# Designing a minibinder against Regulator of CtrA degradation

The target is Regulator of CtrA degradation, from Alphaproteobacteria.

Target sequence: MSAPCPISPRILEALYCEALVLSDEVHGAFTLSGRIERINRDEDLARIALSSEGLRTTTRMMHAIAWLLNHRAYFLGEINEAQLRRHGRLSPDMRQSDPVQTALLDTATALLVDTTRRFYERLLRLDESWRLAAPVAPSAIDSLRQRIEGRLVG

Starting binder sequence: ERRRRRSREWRRVIRMVADKAEELGEMFEEVANDIERRLDDDDDDDDEDEEVADEIREQIEEFREEVRQFRRFLREQRRRLR

A model of the two together, with the target as the first chain:
Amino acid sequence: MSAPCPISPRILEALYCEALVLSDEVHGAFTLSGRIERINRDEDLARIALSSEGLRTTTRMMHAIAWLLNHRAYFLGEINEAQLRRHGRLSPDMRQSDPVQTALLDTATALLVDTTRRFYERLLRLDESWRLAAPVAPSAIDSLRQRIEGRLVG
Amino acid sequence: ERRRRRSREWRRVIRMVADKAEELGEMFEEVANDIERRLDDDDDDDDEDEEVADEIREQIEEFREEVRQFRRFLREQRRRLR
């Protein structure tokens, strides 16, 4: 029986590169496309949607990247499992988008938002699976440590 | 035997992360700055627009706090790669 399997470094590398590409695309979509040509009566609603969804989508990518970097730090031995569990949980809330607002975006931007949501969903599944992994093989060591700390008798 | 070559590829990827860290923080902050600039450039003082603009300004403040935390996190990660 081996220690719980951390997420493969090859998988983490691929996801991190994907996250960097998506982050560049999000930046371009929500800064360059912020020059909205004035159009008729729906312009204000589209502007609101672009602003609100831009902040939400960008935050989604920040959380995704932080999660990936925490898992790499754990794999590299820079933080331990307890630190990862405390600080590295992905929030399901970050997958949310408002379908009414998303429908007001141009097609390319709406597709990008959906792509970031699907990417975040993949990370959520990995995070959930990792947290539910089988018990760690060295539970005997943890039990001994708990006995010493809990007993206060030798 | 090729474990050493894989370790060097990991080191290269880690270095790429460190080089990207400052750009990521700036990139994410630019989104908020651009959105705020567009809100400030709108000289329409309609009551409905002001309520929406206030909501977005609140979202910007929450986002900026997240960016500040994220940039601190990236600096810590960069130090660890040394």

All structures and changes in binding described here are computed predictions, and none has been measured.

## Helix 1 and its surroundings

Q: In step 1, what do the binder mutations Asp34→Leu, Arg38→Trp, Ile56→Val and Phe70→Thr do to predicted affinity?

A: They lower it, so the starting binder remains the working design. Trp38 trades a hydrogen bond to the target's Phe30 backbone for packing against Arg47 and Ser51, while Leu34 moves from target Thr31 to Leu32. The smaller Val56 and Thr70 give up target Ile48, Ser51 and Ile65. The binder also shifts, and no single mutation can be blamed.

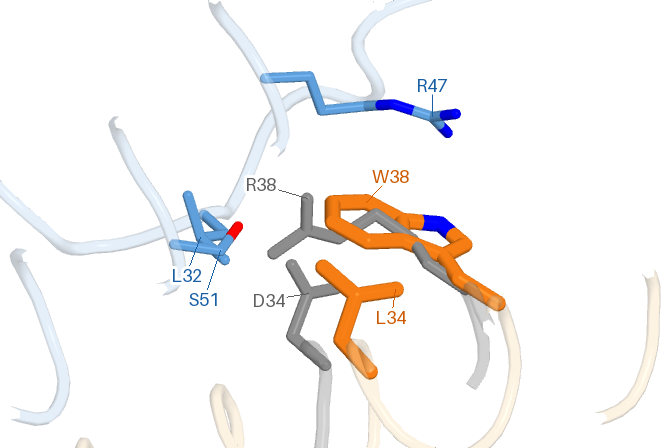
Arg38→Trp and Asp34→Leu, with the old binder overlaid on the new pose, old side chains gray, new ones orange and target Leu32, Arg47 and Ser51 blue. The close-ups each come from a single predicted structure, whose polar contacts are dashed; the text follows the consensus of the predictions, so the two can differ.

Q: What does Phe28→Met do to the interaction in step 2?

A: It loosens the modelled interaction and is dropped. Methionine keeps target Thr58 and Met62 but loses Ser23, suggesting that a flexible chain fills this space less well than a ring.

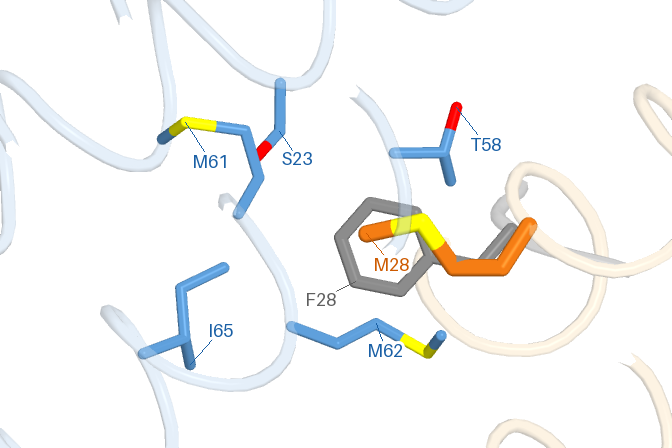
Phe28→Met beside target Ser23, Thr58 and Met62.

Q: What is the verdict on Val17→Ser in step 3?

A: It is predicted to be neutral, and valine stays. Serine loses packing against target Leu69 but forms hydrogen bonds with Tyr16 and Arg72, which may compensate.

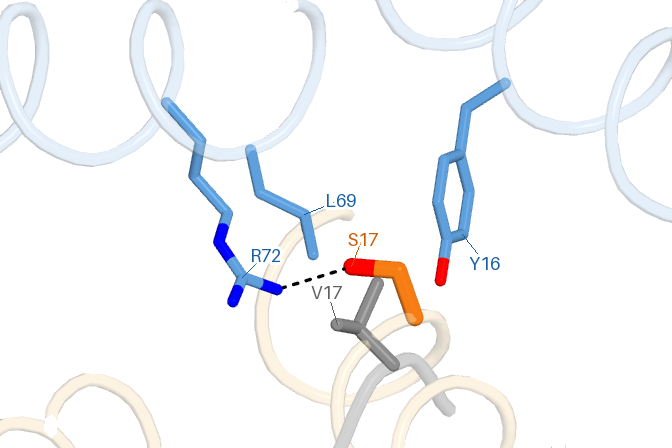
Val17→Ser with target Tyr16, Leu69 and Arg72.

Q: Are Phe28→Tyr, Arg38→Glu, Asp42→Ser and Gln59→Glu likely to make the binder stickier in step 4?

A: No, it is predicted to be less sticky, and none is kept. Tyr28 gains a hydrogen bond to target Ser23, and Glu59 preserves one to Ser52. However, binder Asp42's salt bridge to target Arg47 disappears, as does binder Arg38's bond to the target backbone. These losses may outweigh the gain.

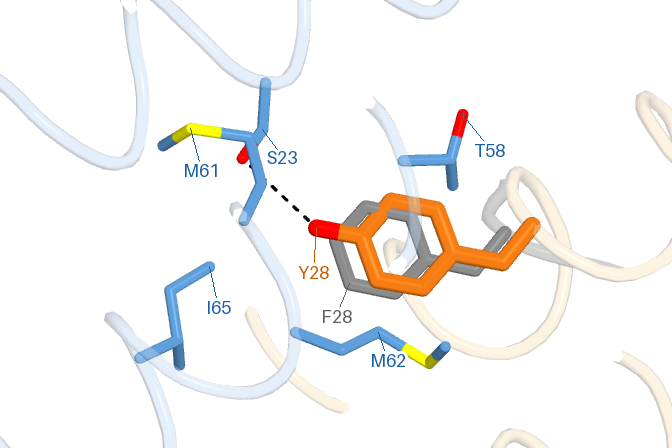
Phe28→Tyr near target Ser23, Thr58 and Met62.

Q: How does Met27→Ser affect the bound state in step 5?

A: The modelled bound state is destabilised, so methionine stays. It spans target Ser23, Asp24 and His27, whereas the short serine reaches only His27. Reduced packing here and elsewhere probably explains the decline.

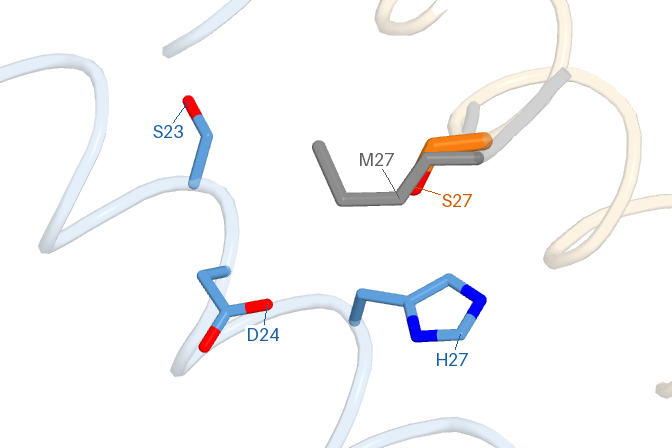
Met27→Ser facing target Ser23, Asp24 and His27.

Q: In step 6, what do Arg6→Gln, Phe28→Tyr, Glu30→Val and Val31→Ile do to affinity?

A: Predicted affinity falls, and the set is discarded. Valine cannot reproduce Glu30's hydrogen bond to target His27, which Ile31 only grazes, and Tyr28 loses target Ser23. Position 6 has no lasting contact either way. A poorer fit around the histidine is a plausible cause.

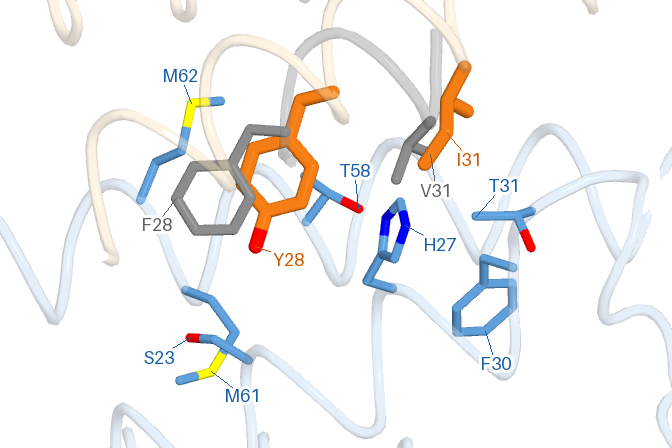
Phe28→Tyr and Val31→Ile among target Ser23, His27, Phe30 and Thr58.

## The face shared by both helices

Q: What do Val13→Arg, Ile56→Leu, Ile60→Leu and Gln77→Val do to the interaction in step 7?

A: The predicted interaction holds, and the working design is unchanged. Leu56 exchanges target Ile48 for Ser52, and Leu60 still rests on target Leu55, as befits conservative swaps. Arg13 merely brushes target Glu13, and Val77 loses target Leu69. A new salt bridge from binder Arg11 to target Glu78 may offset the losses.

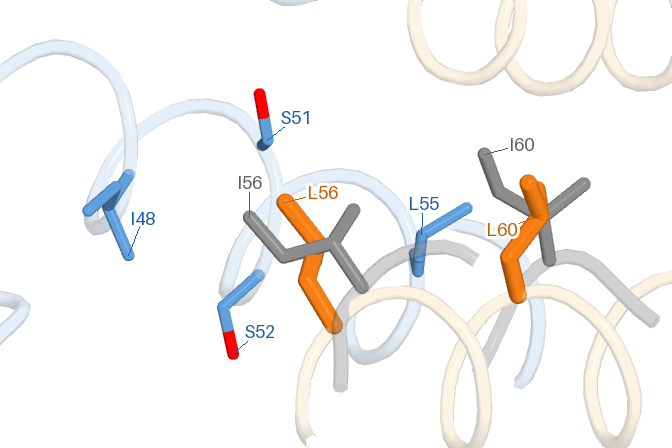
Ile56→Leu and Ile60→Leu along target Ile48, Ser51, Ser52 and Leu55.

Q: What is the verdict on Ile14→Met, Phe28→Tyr, Val31→Trp and Arg80→Leu in step 8?

A: The computed effect is neutral, and none is carried forward. Where valine meets only target His27, tryptophan also covers Phe30, Thr31, Gly54, Leu55 and Thr58. Met14 moves from target Leu76 to Tyr16 and Arg72, while Leu80 keeps target Glu78. Binder Leu24, Met27 and Tyr28 lose some packing, perhaps cancelling the gains.

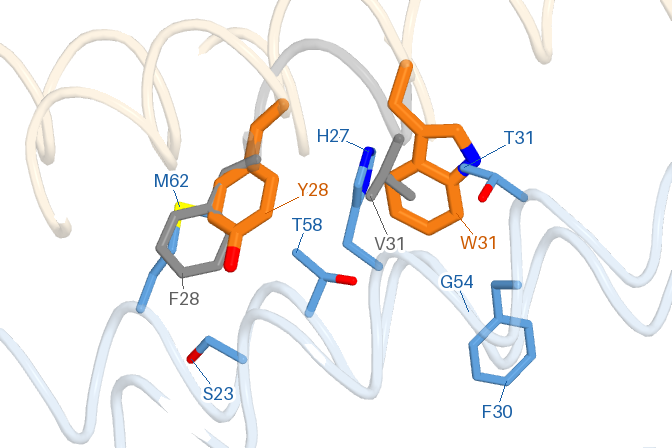
Val31→Trp and Phe28→Tyr with target His27, Phe30, Gly54 and Thr58.

Q: Are Phe28→Leu, Phe63→Leu, Val67→Ile and Arg80→Asn likely to make the binder stickier in step 9?

A: No, it is predicted to be far less sticky, and the set is dropped. Both leucines lose target Met62, which Ile67 hardly reaches, and Asn80 only skims target Glu78. The binder shifts, possibly because it needs aromatic bulk around that methionine.

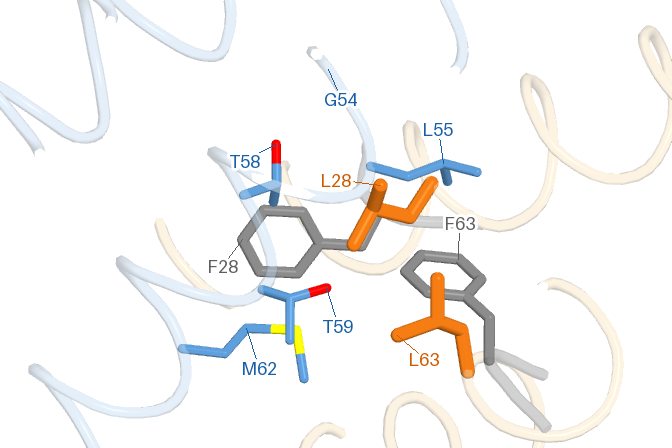
Phe28→Leu and Phe63→Leu near target Leu55, Thr58 and Met62, with the old binder overlaid on the new pose.

Q: How do Met27→Thr, Phe70→Val, Gln77→Met and Arg80→Lys affect the bound state in step 10?

A: They are predicted to destabilise it and are not kept. In a shifted pose, Thr27 hydrogen-bonds to target His27 and Met77 retains target Leu69, but Val70 loses target Ile65 and Lys80 leaves target Glu78. As in step 1, shrinking Phe70 may contribute, though neither step isolates it.

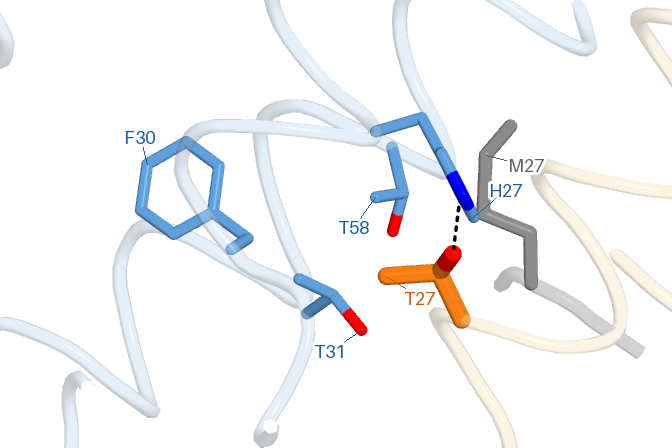
Met27→Thr near target His27, Phe30 and Thr58, with the old binder overlaid on the new pose.

Q: In step 11, what do Arg6→Lys, Val17→Ile, Phe28→Glu and Phe70→Tyr do to affinity?

A: They sharply lower predicted affinity and are discarded. No reliable bound structure emerges, so contacts cannot explain the result. One possibility is the cost of burying glutamate's charge where Phe28 meets target Thr58 and Met62.

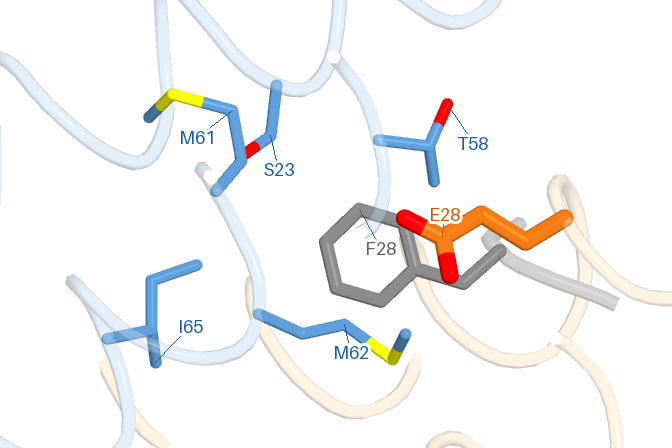
Phe28→Glu near target Ser23, Thr58 and Met62, with the variant overlaid on the earlier design's pose.

Q: What do Phe28→Tyr, Val31→Trp, Ile56→Leu and Gln77→Val do to the interaction in step 12?

A: They tighten the predicted interaction, and this variant becomes the working design. The binder repositions, with Trp31 spreading over target Phe30, Thr31, Gly54, Leu55 and Thr58. Tyr28 swaps target Ser23 for His27, Leu56 adds target Ser52, and Val77 leaves target Leu69. Broader packing probably helps, but all these mutations also occur in neutral steps, so the benefit seems to depend on the combination.

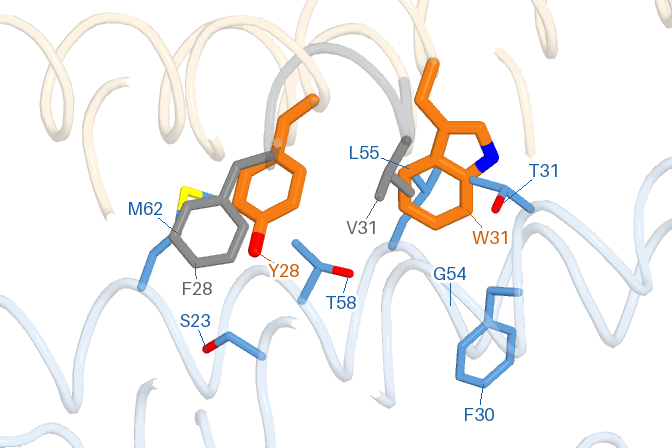
Val31→Trp and Phe28→Tyr against target Phe30, Leu55, Thr58 and Met62.

## Along helix 2 and across to helix 1

Q: What is the verdict on Phe63→Gly in step 13?

A: It is predicted to be strongly detrimental, so phenylalanine stays. Removing the ring erases its packing against target Leu55, Thr58 and Met62, and the binder moves. Glycine probably leaves a cavity and may also weaken the helix.

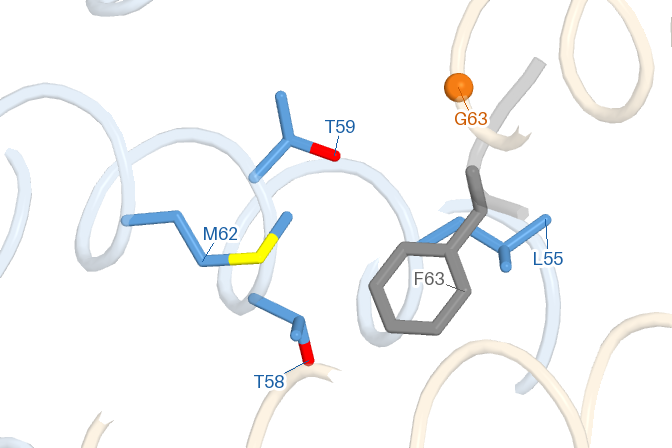
Phe63→Gly opposite target Leu55, Thr58, Thr59 and Met62.

Q: Is Glu66→Pro likely to make the binder stickier in step 14?

A: No, it is expected to be much less sticky, and glutamate stays. Glu66 lies against target Thr59 and hydrogen-bonds to His63, while proline does neither. Lacking a backbone amide hydrogen, proline may also distort the helix, consistent with the altered pose.

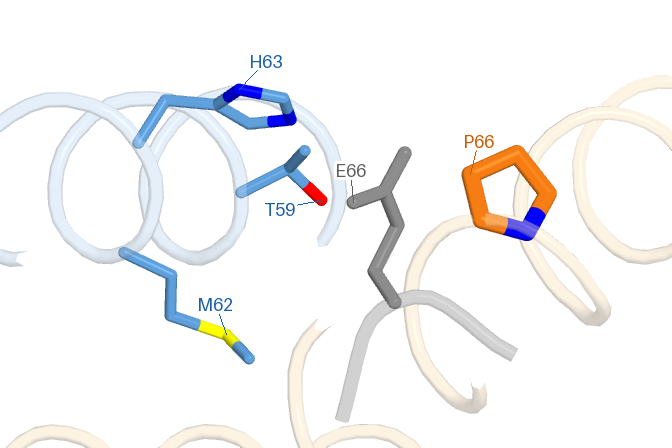
Glu66→Pro beside target Thr59, Met62 and His63.

Q: How does Asp49→Ile affect the bound state in step 15?

A: The modelled bound state is stabilised, and the mutation joins the working design. Aspartate sits near the similarly charged target Asp44, whereas isoleucine nestles against target Arg41 and Leu45. Both relieved repulsion and new packing may contribute.

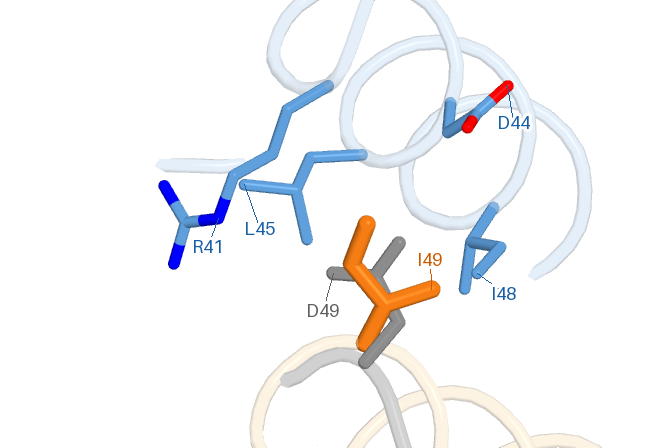
Asp49→Ile among target Arg41, Asp44, Leu45 and Ile48.

Q: In step 16, what does Leu24→Arg do to affinity?

A: It greatly lowers predicted affinity, so leucine stays. Leu24 lightly touches target Ser23 and Asp24. Arginine hydrogen-bonds to target His27 and Thr31, but the binder shifts, losing a salt bridge to target Arg41 and packing between its Val52 and target Ile48. The long, charged side chain may not fit the earlier pose.

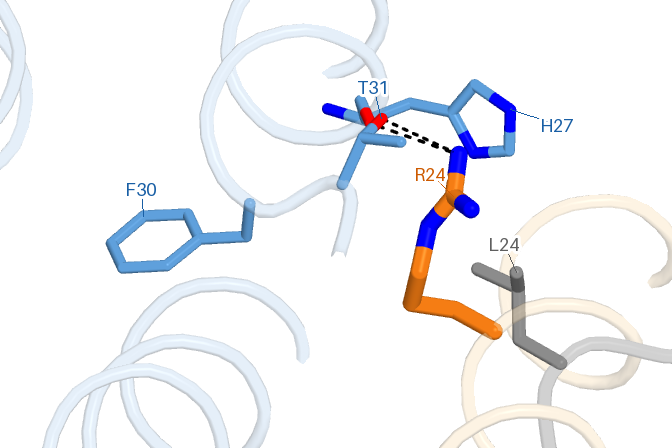
Leu24→Arg near target His27, Phe30 and Thr31, with the old binder overlaid on the new pose.

## The whole interface

The best design comes from step 15. It carries Phe28→Tyr, Val31→Trp, Asp49→Ile, Ile56→Leu and Gln77→Val, and is predicted to bind far better than the starting binder.

Final sequence: ERRRRRSREWRRVIRMVADKAEELGEMYEEWANDIERRLDDDDDDDDEIEEVADELREQIEEFREEVRQFRRFLREVRRRLR

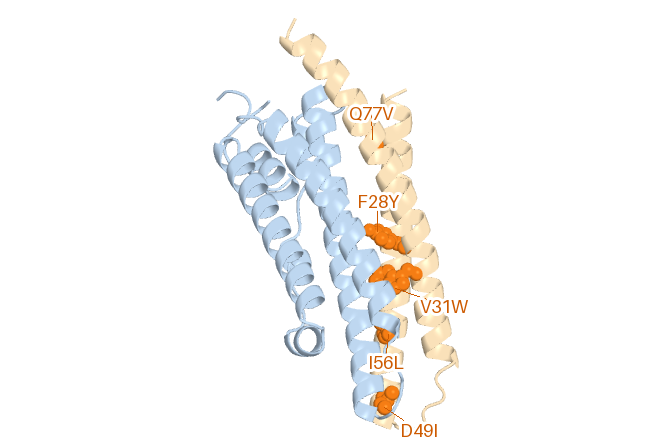
The final complex, with the target pale blue, the binder pale orange and side chains that differ from the start as orange spheres.

The predictions favor an aromatic core of binder Tyr28, Trp31, Phe63 and Phe70 over target Phe30, Leu55, Thr58, Met62 and Ile65. Single mutations support rings at 28 and 63, while the evidence for 31 and 70 comes from combinations. Around this core, they favor a long side chain such as methionine at binder position 27 and isoleucine rather than aspartate at 49. Binder Glu66, Arg38 and Asp42 supply polar contacts that appear worth keeping, and position 17 accepts valine or serine.

The predictions argue against shrinking the core rings, placing arginine at binder position 24, putting glycine at 63 or proline at 66 and, less certainly, introducing an acid at 28.